The target was a cytochrome c domain-containing protein from Bacteroidota.

Target sequence: MKKKIGMFFGAAFALVTSIDTANAQVKVPENITALMNKYTCSACHRVDARLVGPAYTDVSKKKYTDAKIVELIYKPVPENWPGYPPMAPMTQVPKEDALVLAKYINSLDAKAKK

Starting minibinder sequence: SEEERFYMRMFASLLRWFDRRMAKVREQIKTAGGGARRRLLDELRSLKERKRILEEEVEGYKAKQAALQ

This is the structural model for those sequences.
């Protein structure tokens, strides 16, 4: 099975993969992707790049507790993010799901410190 | 539905924010020079692309909701 990736010999996906041009690939757990799609978070957020709202890696750099991130999902404070549009309160997100997202966001800072 | 109305109002508000922000950046470009002007032009390009992506997301959301009717 020779893929274009085989030209670089990476085992499976060289992680790379694809095309290589923008090569970096952030691995997002599938349950997180599902939550982001379910509540439409991905329309405004990316994990590692600015879009409508800040990247989640930038949120993790604020060093909020998990509980604080959950609070901000329900009661956003736009003054924390000048230059971005205000985020609407996401009252439709159950607290359990908001906590899962908060823990994921905070895990990004730990990975960055690694 | 109430949830659909929430998201549509949110999207409309975000689109207006981009329009106002782009207008403000265009005004700032009128008096900027050098590196500040280049950074403002880059910001304007970024704002246009981010708004275009949001417009696509809004259309996808509307199509999804219409299919659920």
């Amino acid at each position: 099975m020779k893929k274009k990736i085989g030209m670089f010999f990476g085992a499976a996906f060289a992680l790379v993969t694809s095309i290589d041009t923008a090569n970096a690939q952030v691995k997002v757990p599938e349950n997180i992707t599902a939550l982001m799609n379910k509540y439409t978070c991905s329309a405004c957020h990316r994990v590692d790049a600015r879009l409508v709202g800040p990247a989640y890696t930038d949120v993790s750099k604020k060093k909020y507790t998990d509980a604080k991130i959950v609070e901000l999902i329900y009661k956003p404070v736009p003054e924390n993010w000048p230059g971005y549009p205000p985020m609407a309160p996401m009252t439709q997100v159950p607290k359990e799901d908001a906590l899962v997202l908060a823990k994921y966001i905070n895990s990004l800072d730990a990975k960055a410190k690694k | 539905s109430e949830e659909e109305r929430f998201y549509m109002r949110m999207f409309a508000s975000l689109l207006r924010w981009f329009d106002r922000r782009m207008a403000k950046v265009r005004e700032q470009i009128k008096t900027a020079g050098g590196g500040a002007r280049r950074r403002l032009l880059d910001e304007l390009r970024s704002l246009k692309e981010r708004k275009r992506i949001l417009e696509e997301e809004v259309e996808g959301y509307k199509a999804k909701q219409a299919a659920l009717q």

All structures and changes in binding described here were computational predictions, and none was checked by experiment.

## Trial 1: Positions 7, 46, 50 and 57

Tyr7→Ile + Ser46→Asp + Arg50→Lys + Glu57→His was predicted to be damaging, and the variant could not be placed reliably on the target. In the starting design, the first incumbent, Tyr7 on helix 1 hydrogen-bonded to the target's Gln92 and Tyr39 backbone, which an isoleucine side chain cannot do. On helix 2, Ser46 hydrogen-bonded to target Arg50, the binder's own Arg50 bonded to the backbone of target Leu51, and Glu57 rested against target Ala43. Any of these edits could have been responsible.

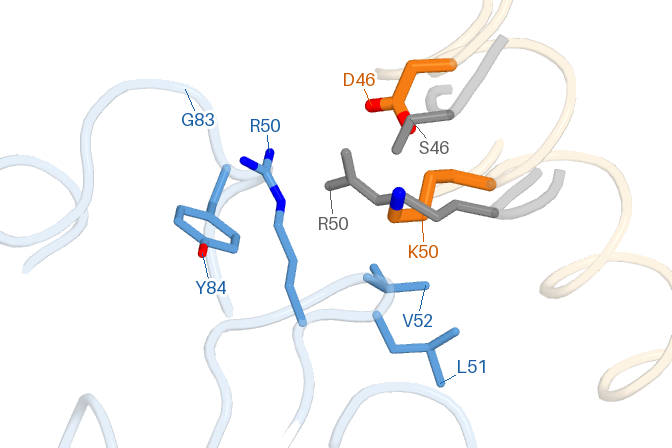
Binder edits Arg50→Lys and Ser46→Asp near target Arg50, Leu51 and Val52, with old side chains gray, new ones orange and target residues blue. The close-ups each come from a single predicted structure, whose polar contacts are dashed; the text goes by what most predictions agree on, which may be fewer bonds.

## Trial 2: Positions 11, 17, 43 and 57

For Phe11→Leu + Trp17→Glu + Glu43→Asp + Glu57→Ile, the predicted effect was strongly negative, with no dependable pose. The binder's Trp17 had covered target Gly83, Tyr84 and Pro85, a loop surface that seems poorly suited to a small, charged replacement. Shortening the binder's Glu43 may also have strained its salt bridge with target Arg50.

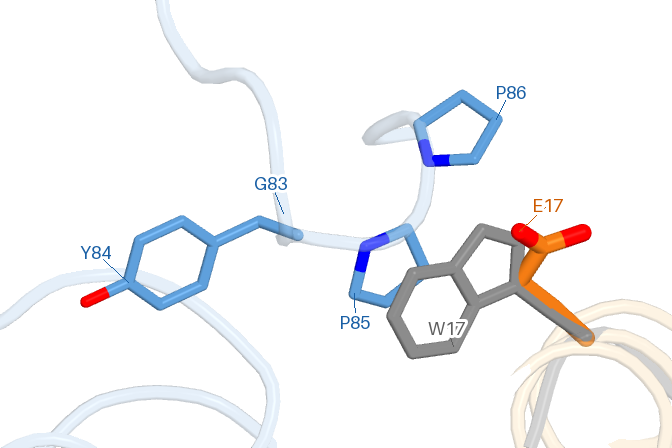
Trp17→Glu beside target Gly83, Tyr84 and Pro85, with the variant laid onto the earlier pose.

## Trial 3: Positions 6, 11, 17 and 43

Phe6→Leu + Phe11→Thr + Trp17→Tyr + Glu43→Asp was predicted to be highly damaging. The binding arrangement became uncertain, leaving only the old contacts to interpret. Binder Phe6 had leaned on target Ala88, while Phe11 only grazed target Thr40 and Ala43. Tyrosine kept position 17 aromatic, but all four side chains shrank, which may have left too little surface in contact.

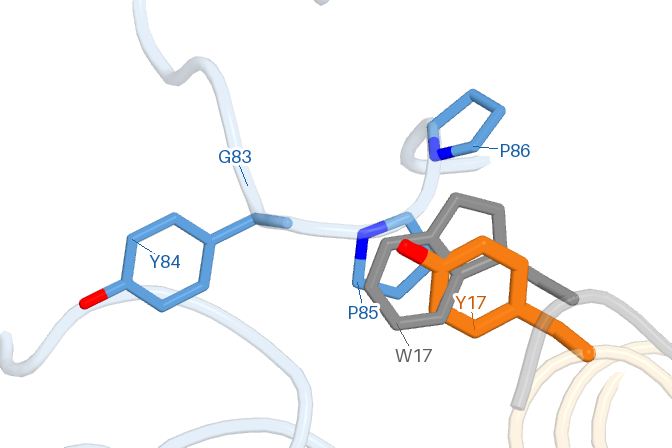
Trp17→Tyr beside target residues Gly83 to Pro86.

## Trial 4: Positions 10 and 11

The predicted effect of Met10→Leu + Phe11→Tyr was negative, and the model settled on no trustworthy complex. Binder Met10 had lain against target Ala88 and Met90. Branched leucine might fit there less easily than flexible methionine, or the new hydroxyl at position 11 might have lacked a partner.

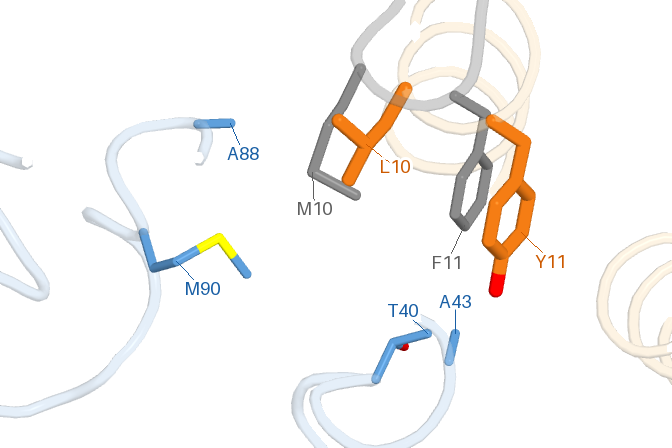
Met10→Leu and Phe11→Tyr with target Thr40, Ala43, Ala88 and Met90.

## Trial 5: Positions 7 and 10

Tyr7→Asp + Met10→Leu was predicted to be damaging and gave no reliable pose. Besides making hydrogen bonds, binder Tyr7 had packed against target Thr40. Aspartate is polar but has neither the ring nor the reach of tyrosine. That was a plausible cause, although the edit at position 10 could also have contributed.

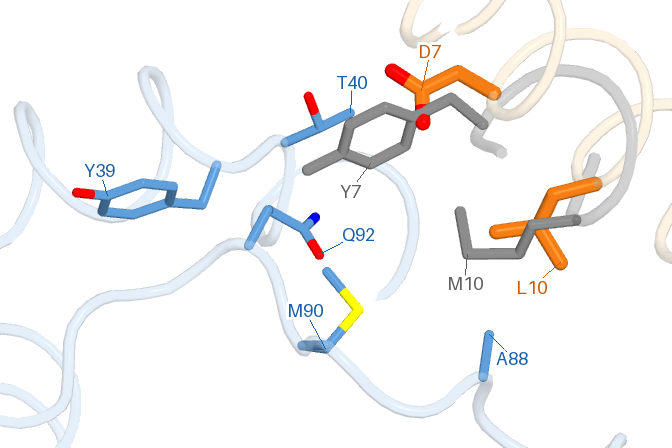
Tyr7→Asp and Met10→Leu with target Tyr39, Thr40, Ala88, Met90 and Gln92.

## Trial 6: Positions 6 and 17

With Phe6→Asn + Trp17→Ile, the predicted effect was severely negative, and the binder's placement was unresolved. The edits removed the rings that had met target Ala88 and the Gly83 to Pro85 stretch. Isoleucine is hydrophobic, but it lacks the broad, flat face that tryptophan can lay against a proline.

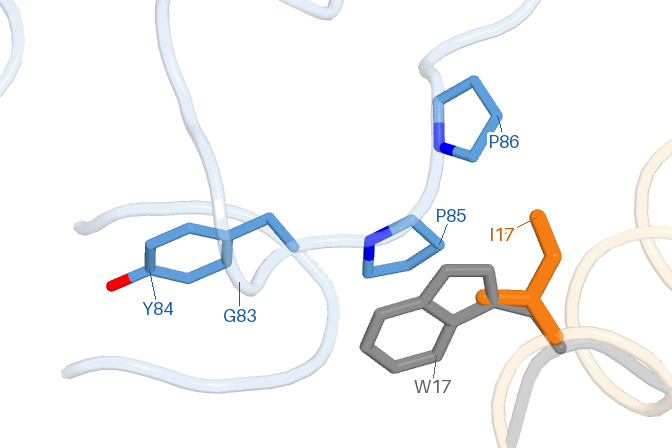
Trp17→Ile near target Gly83 to Pro86, with the variant superimposed on the earlier pose.

## Trial 7: Positions 11 and 54

Phe11→Tyr + Leu54→Tyr had a negative predicted effect, with no convincing docked structure. Binder Leu54 had touched target Val52, and Phe11 sat at the edge of Thr40 and Ala43. Both edits brought a hydroxyl toward a largely nonpolar patch, where shedding water without gaining a hydrogen bond could be costly.

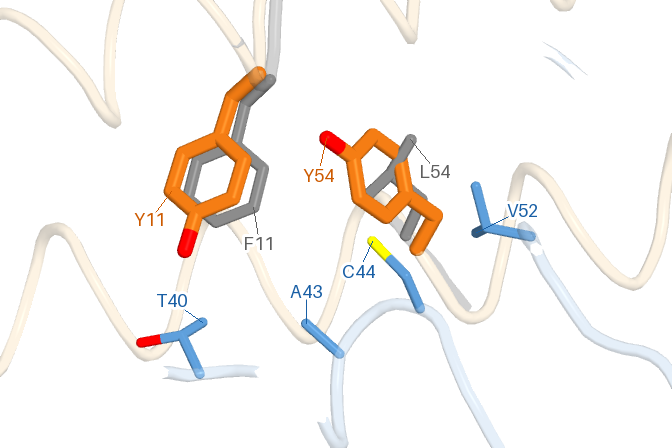
Leu54→Tyr and Phe11→Tyr near target Thr40, Ala43 and Val52, with the variant placed on the earlier pose.

## Trial 8: Positions 10, 14, 50 and 57

Met10→Ile + Leu14→Phe + Arg50→Gln + Glu57→Phe was predicted to be damaging. Binder Leu14 had sat between target Val52 and Pro85, but without a credible new pose, the fit of a ring there was unknown. Glutamine removed the positive charge that binder Arg50 held near target Arg50, yet may also have given up useful packing and the bond to target Leu51. The starting design remained the incumbent.

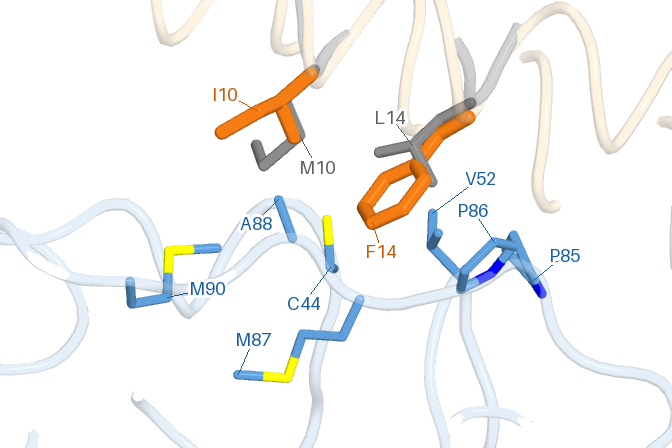
Leu14→Phe and Met10→Ile near target Val52, Pro85, Ala88 and Met90, with the variant overlaid on the earlier pose.

## Trial 9: Positions 14 and 55

Leu14→Tyr + Glu55→Ala was predicted to be advantageous, and both edits entered the incumbent. Tyr14 kept leucine's contacts with target Val52 and Pro85, reached Cys44, and hydrogen-bonded to the backbone of Pro86 and Ala88. Loops often leave backbone groups available to a well-placed hydroxyl. Position 55 made no lasting target contact in either form, so tyrosine was the likelier contributor, though it was not tested alone.

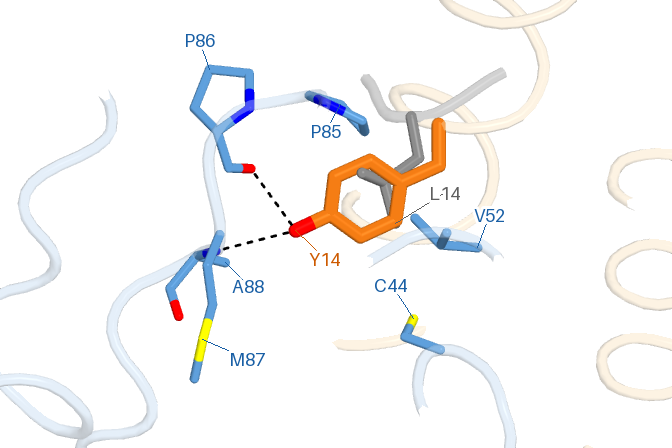
Leu14→Tyr among target Cys44, Val52, Pro85, Pro86 and Ala88.

## Trial 10: Positions 14 and 50

The predicted effect of Tyr14→Gly + Arg50→Asn was strongly negative, and no pose was reliable. Glycine removed the whole side chain that had bridged target Val52 and the Pro85 loop, and it tends to loosen helices. Asparagine was probably too short to reproduce the binder arginine's contacts with target Arg50 and Leu51.

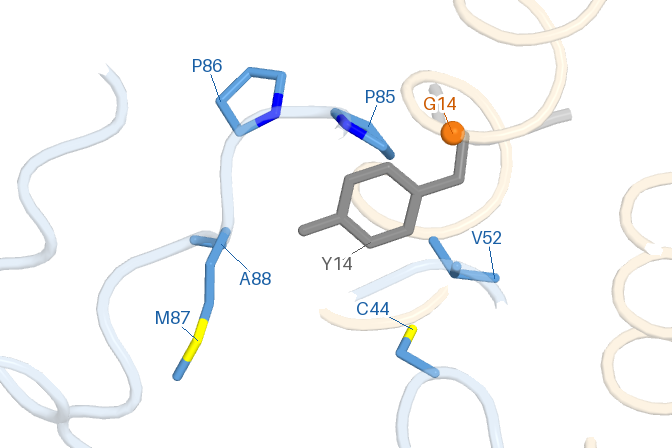
Tyr14→Gly beside target Cys44, Val52 and Pro85 to Ala88.

## Trial 11: Position 3

Glu3→Arg was predicted to be tolerated, with essentially no change, and the incumbent kept its glutamate. Neither side chain engaged the target steadily, which may explain why reversing the charge near the start of helix 1 mattered so little.

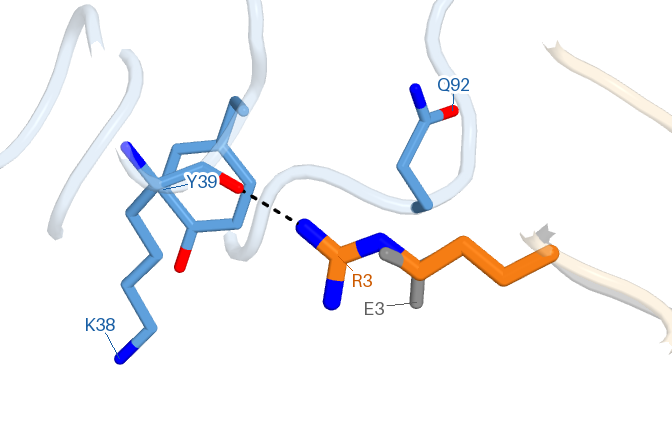
Glu3→Arg with target Lys38, Tyr39 and Gln92.

## Trial 12: Positions 54 and 57

Leu54→Phe + Glu57→Lys had a positive predicted effect, and the pair was carried forward. Binder Phe54 retained target Val52 and extended to Ala43. Glu57 had touched Ala43 and, in the incumbent, formed a salt bridge with target Arg46. Lysine gave up that bridge but packed along Ser42, Ala43 and Leu51 and hydrogen-bonded to the Ser42 backbone. The broader packing may have outweighed the lost charge pair.

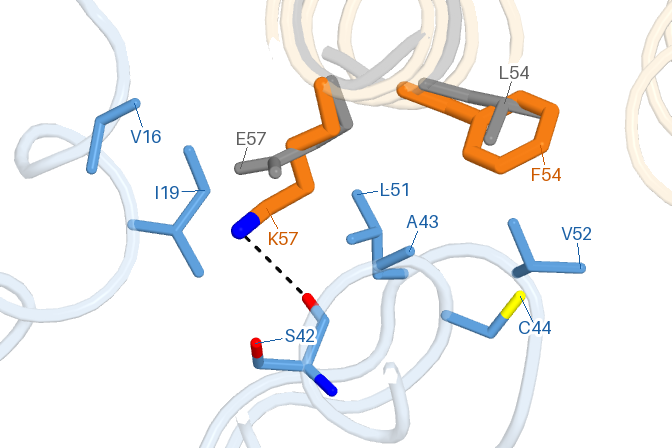
Glu57→Lys and Leu54→Phe near target Ser42, Ala43, Leu51 and Val52, with the old binder laid onto the new pose.

## Trial 13: Position 54

On its own, Phe54→Ile was predicted to be very damaging. Isoleucine still touched target Ala43 and Val52, so the contact partners did not explain the drop. A flat, nonpolar ring may fill this space more snugly than a side chain that branches close to the backbone. Phe54 stayed.

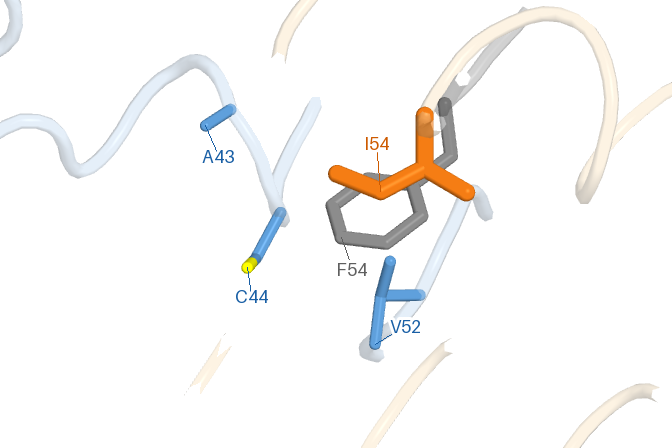
Phe54→Ile against target Ala43, Cys44 and Val52.

## Trial 14: Position 9

Arg9→Gly was predicted to be advantageous and joined the incumbent. Neither residue at this helix 1 position held a steady contact with the target, and glycine usually destabilizes a helix. The gain belonged to this single edit, but the contacts offered no reason for it.

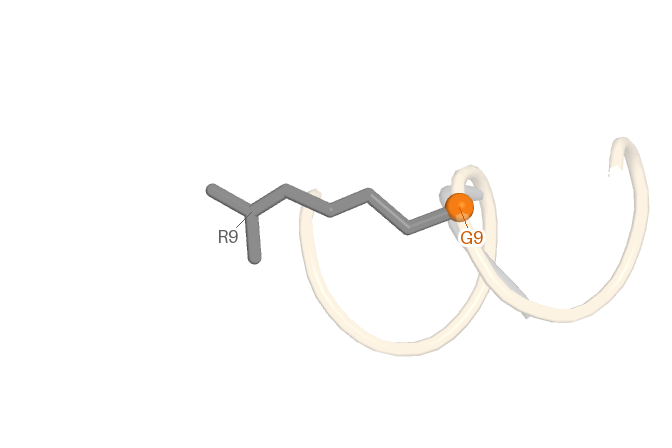
Arg9→Gly on the binder, with no target residue close enough to be drawn.

## Trial 15: Positions 7, 17, 18 and 61

For Tyr7→Phe + Trp17→Tyr + Phe18→Leu + Tyr61→Gln, the predicted effect was sharply negative, and the complex was no longer well defined. Phenylalanine lacked the hydroxyl available to binder Tyr7 for bonding with target Tyr39 and Gln92. The other edits shrank or removed rings that had met the target's Gly83 to Pro85 stretch, Val52 and Thr40, respectively. Individually modest substitutions may have added up.

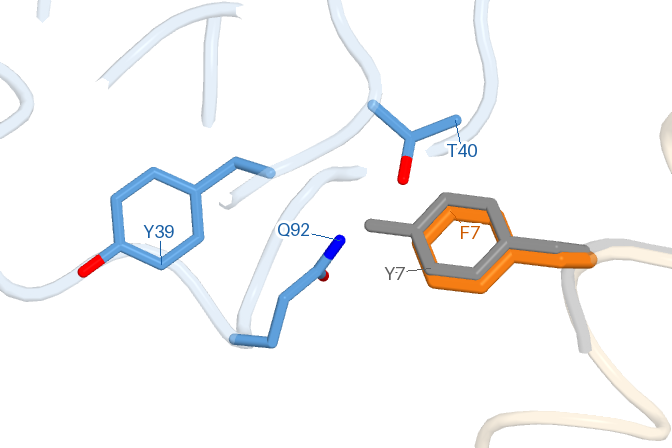
Tyr7→Phe beside target Tyr39, Thr40 and Gln92.

## Trial 16: Positions 4, 15, 45 and 60

Glu4→Met + Leu15→Phe + Arg45→Ala + Gly60→Ala produced a positive predicted effect, and all four edits were kept. None of these positions contacted the target consistently, before or after. Elsewhere, binder Lys64 gained a hydrogen bond to the backbone of target Asn37, while Lys57 lost its bond to Ser42. Replacing glycine with alanine might have steadied helix 2, but no edit could be singled out.

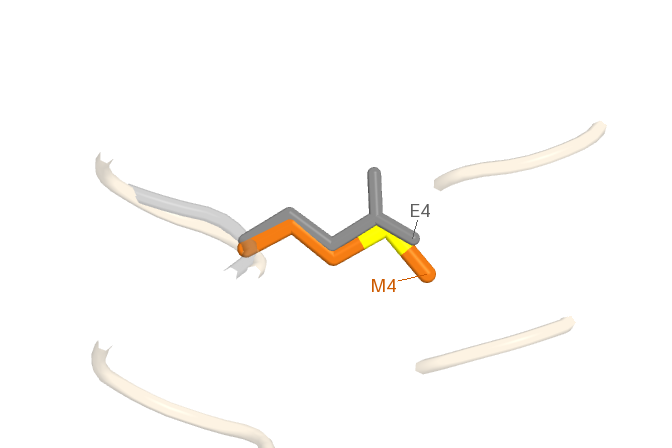
Glu4→Met on the binder, with no target residue near enough to show.

## Trial 17: Positions 2, 6, 14 and 48

Glu2→Ala + Phe6→Trp + Tyr14→Asn + Lys48→Gln was predicted to be advantageous and became the incumbent. The larger ring of binder Trp6 kept target Ala88 and added Met90. Asn14 retained only Val52, giving up tyrosine's packing with Cys44 and Pro85 and its remaining backbone bond, to Pro86. Positions 2 and 48 stayed clear of stable target contacts. Tryptophan may have compensated for those losses, so the result did not show that asparagine itself helped.

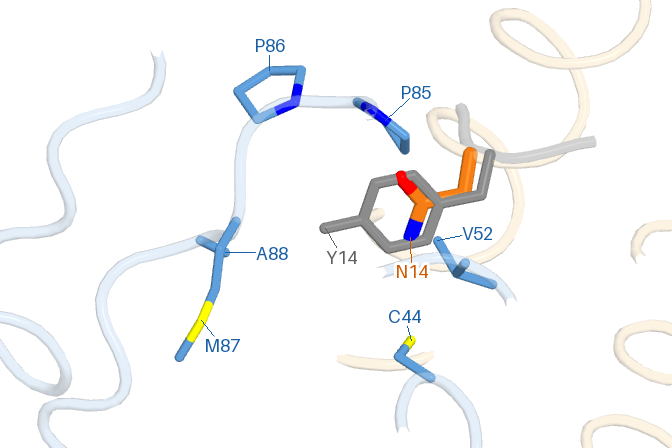
Tyr14→Asn near target Cys44, Val52, Pro85 and Pro86.

## Trial 18: Positions 11, 17, 54 and 57

The predicted effect of Phe11→Trp + Trp17→Phe + Phe54→Met + Lys57→Tyr was strongly negative. Binder Trp11 met target Thr40 and Ala43, as Phe11 by then did, but Phe17 lost Gly83 and Met54 lost Ala43. Tyr57 kept Ala43 and exchanged Leu51 for Thr40 and Ser42. Elsewhere, binder Met10 regained target Ala88, while Tyr7 lost its packing with Met90 and Lys64 its bond to Asn37. Reduced coverage at positions 17 and 54 was one plausible cause.

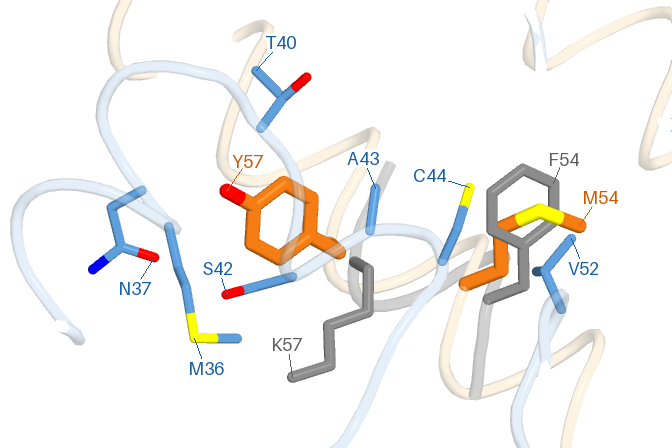
Lys57→Tyr and Phe54→Met near target Thr40, Ser42, Ala43 and Val52.

## The final design and what the predictions favored

The best design came from trial 17 and accumulated the edits of trials 9, 12, 14, 16 and 17, with Asn14 superseding Tyr14. It had a confidently modelled interface and was predicted to bind far better than the start.

Final sequence: SAEMRWYMGMFASNFRWFDRRMAKVREQIKTAGGGARRRLLDELASLQERKRIFAEKVEAYKAKQAALQ

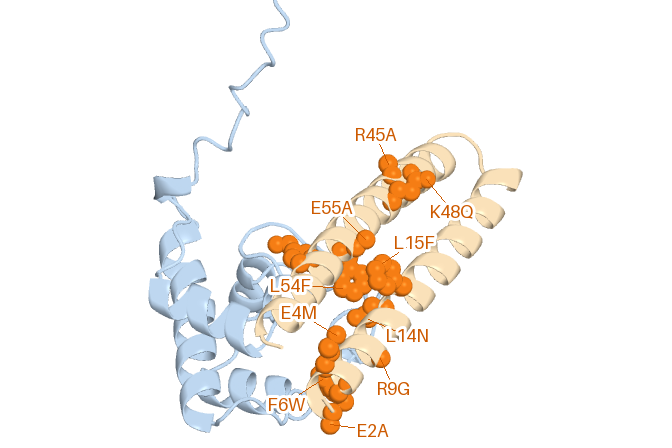
The final complex, with the target pale blue, the binder pale orange and side chains that differ from the start as orange spheres.

On helix 1, the predictions favored aromatic side chains against the target's loops: Trp6 on Ala88 and Met90, Phe11 on Thr40 and Ala43, Trp17 across Gly83 to Pro85, and Phe18 on Val52. Binder Tyr7 combined packing with hydrogen bonds to target Tyr39 and Gln92. Position 14 was more permissive, with tyrosine and asparagine each appearing in an improved design.

On helix 2, the clearest preference was for phenylalanine over isoleucine at position 54, against target Ala43 and Val52. Around it, the favored design used long or nonpolar side chains, Arg50, Ile53 and Lys57, against target Leu51, and Tyr61 against Thr40. Binder Ser46 supplied a hydrogen bond to target Arg50, and Lys64 one to the Asn37 backbone.

The predictions argued against replacing binder Tyr7, Trp17 or Arg50, despite the last lying near a like charge, and against glycine at position 14, although all these edits were tried only in combinations. Overall, they favored broad aromatic coverage supported by hydrogen bonds to the target's backbone, with room for further gains at positions outside the interface.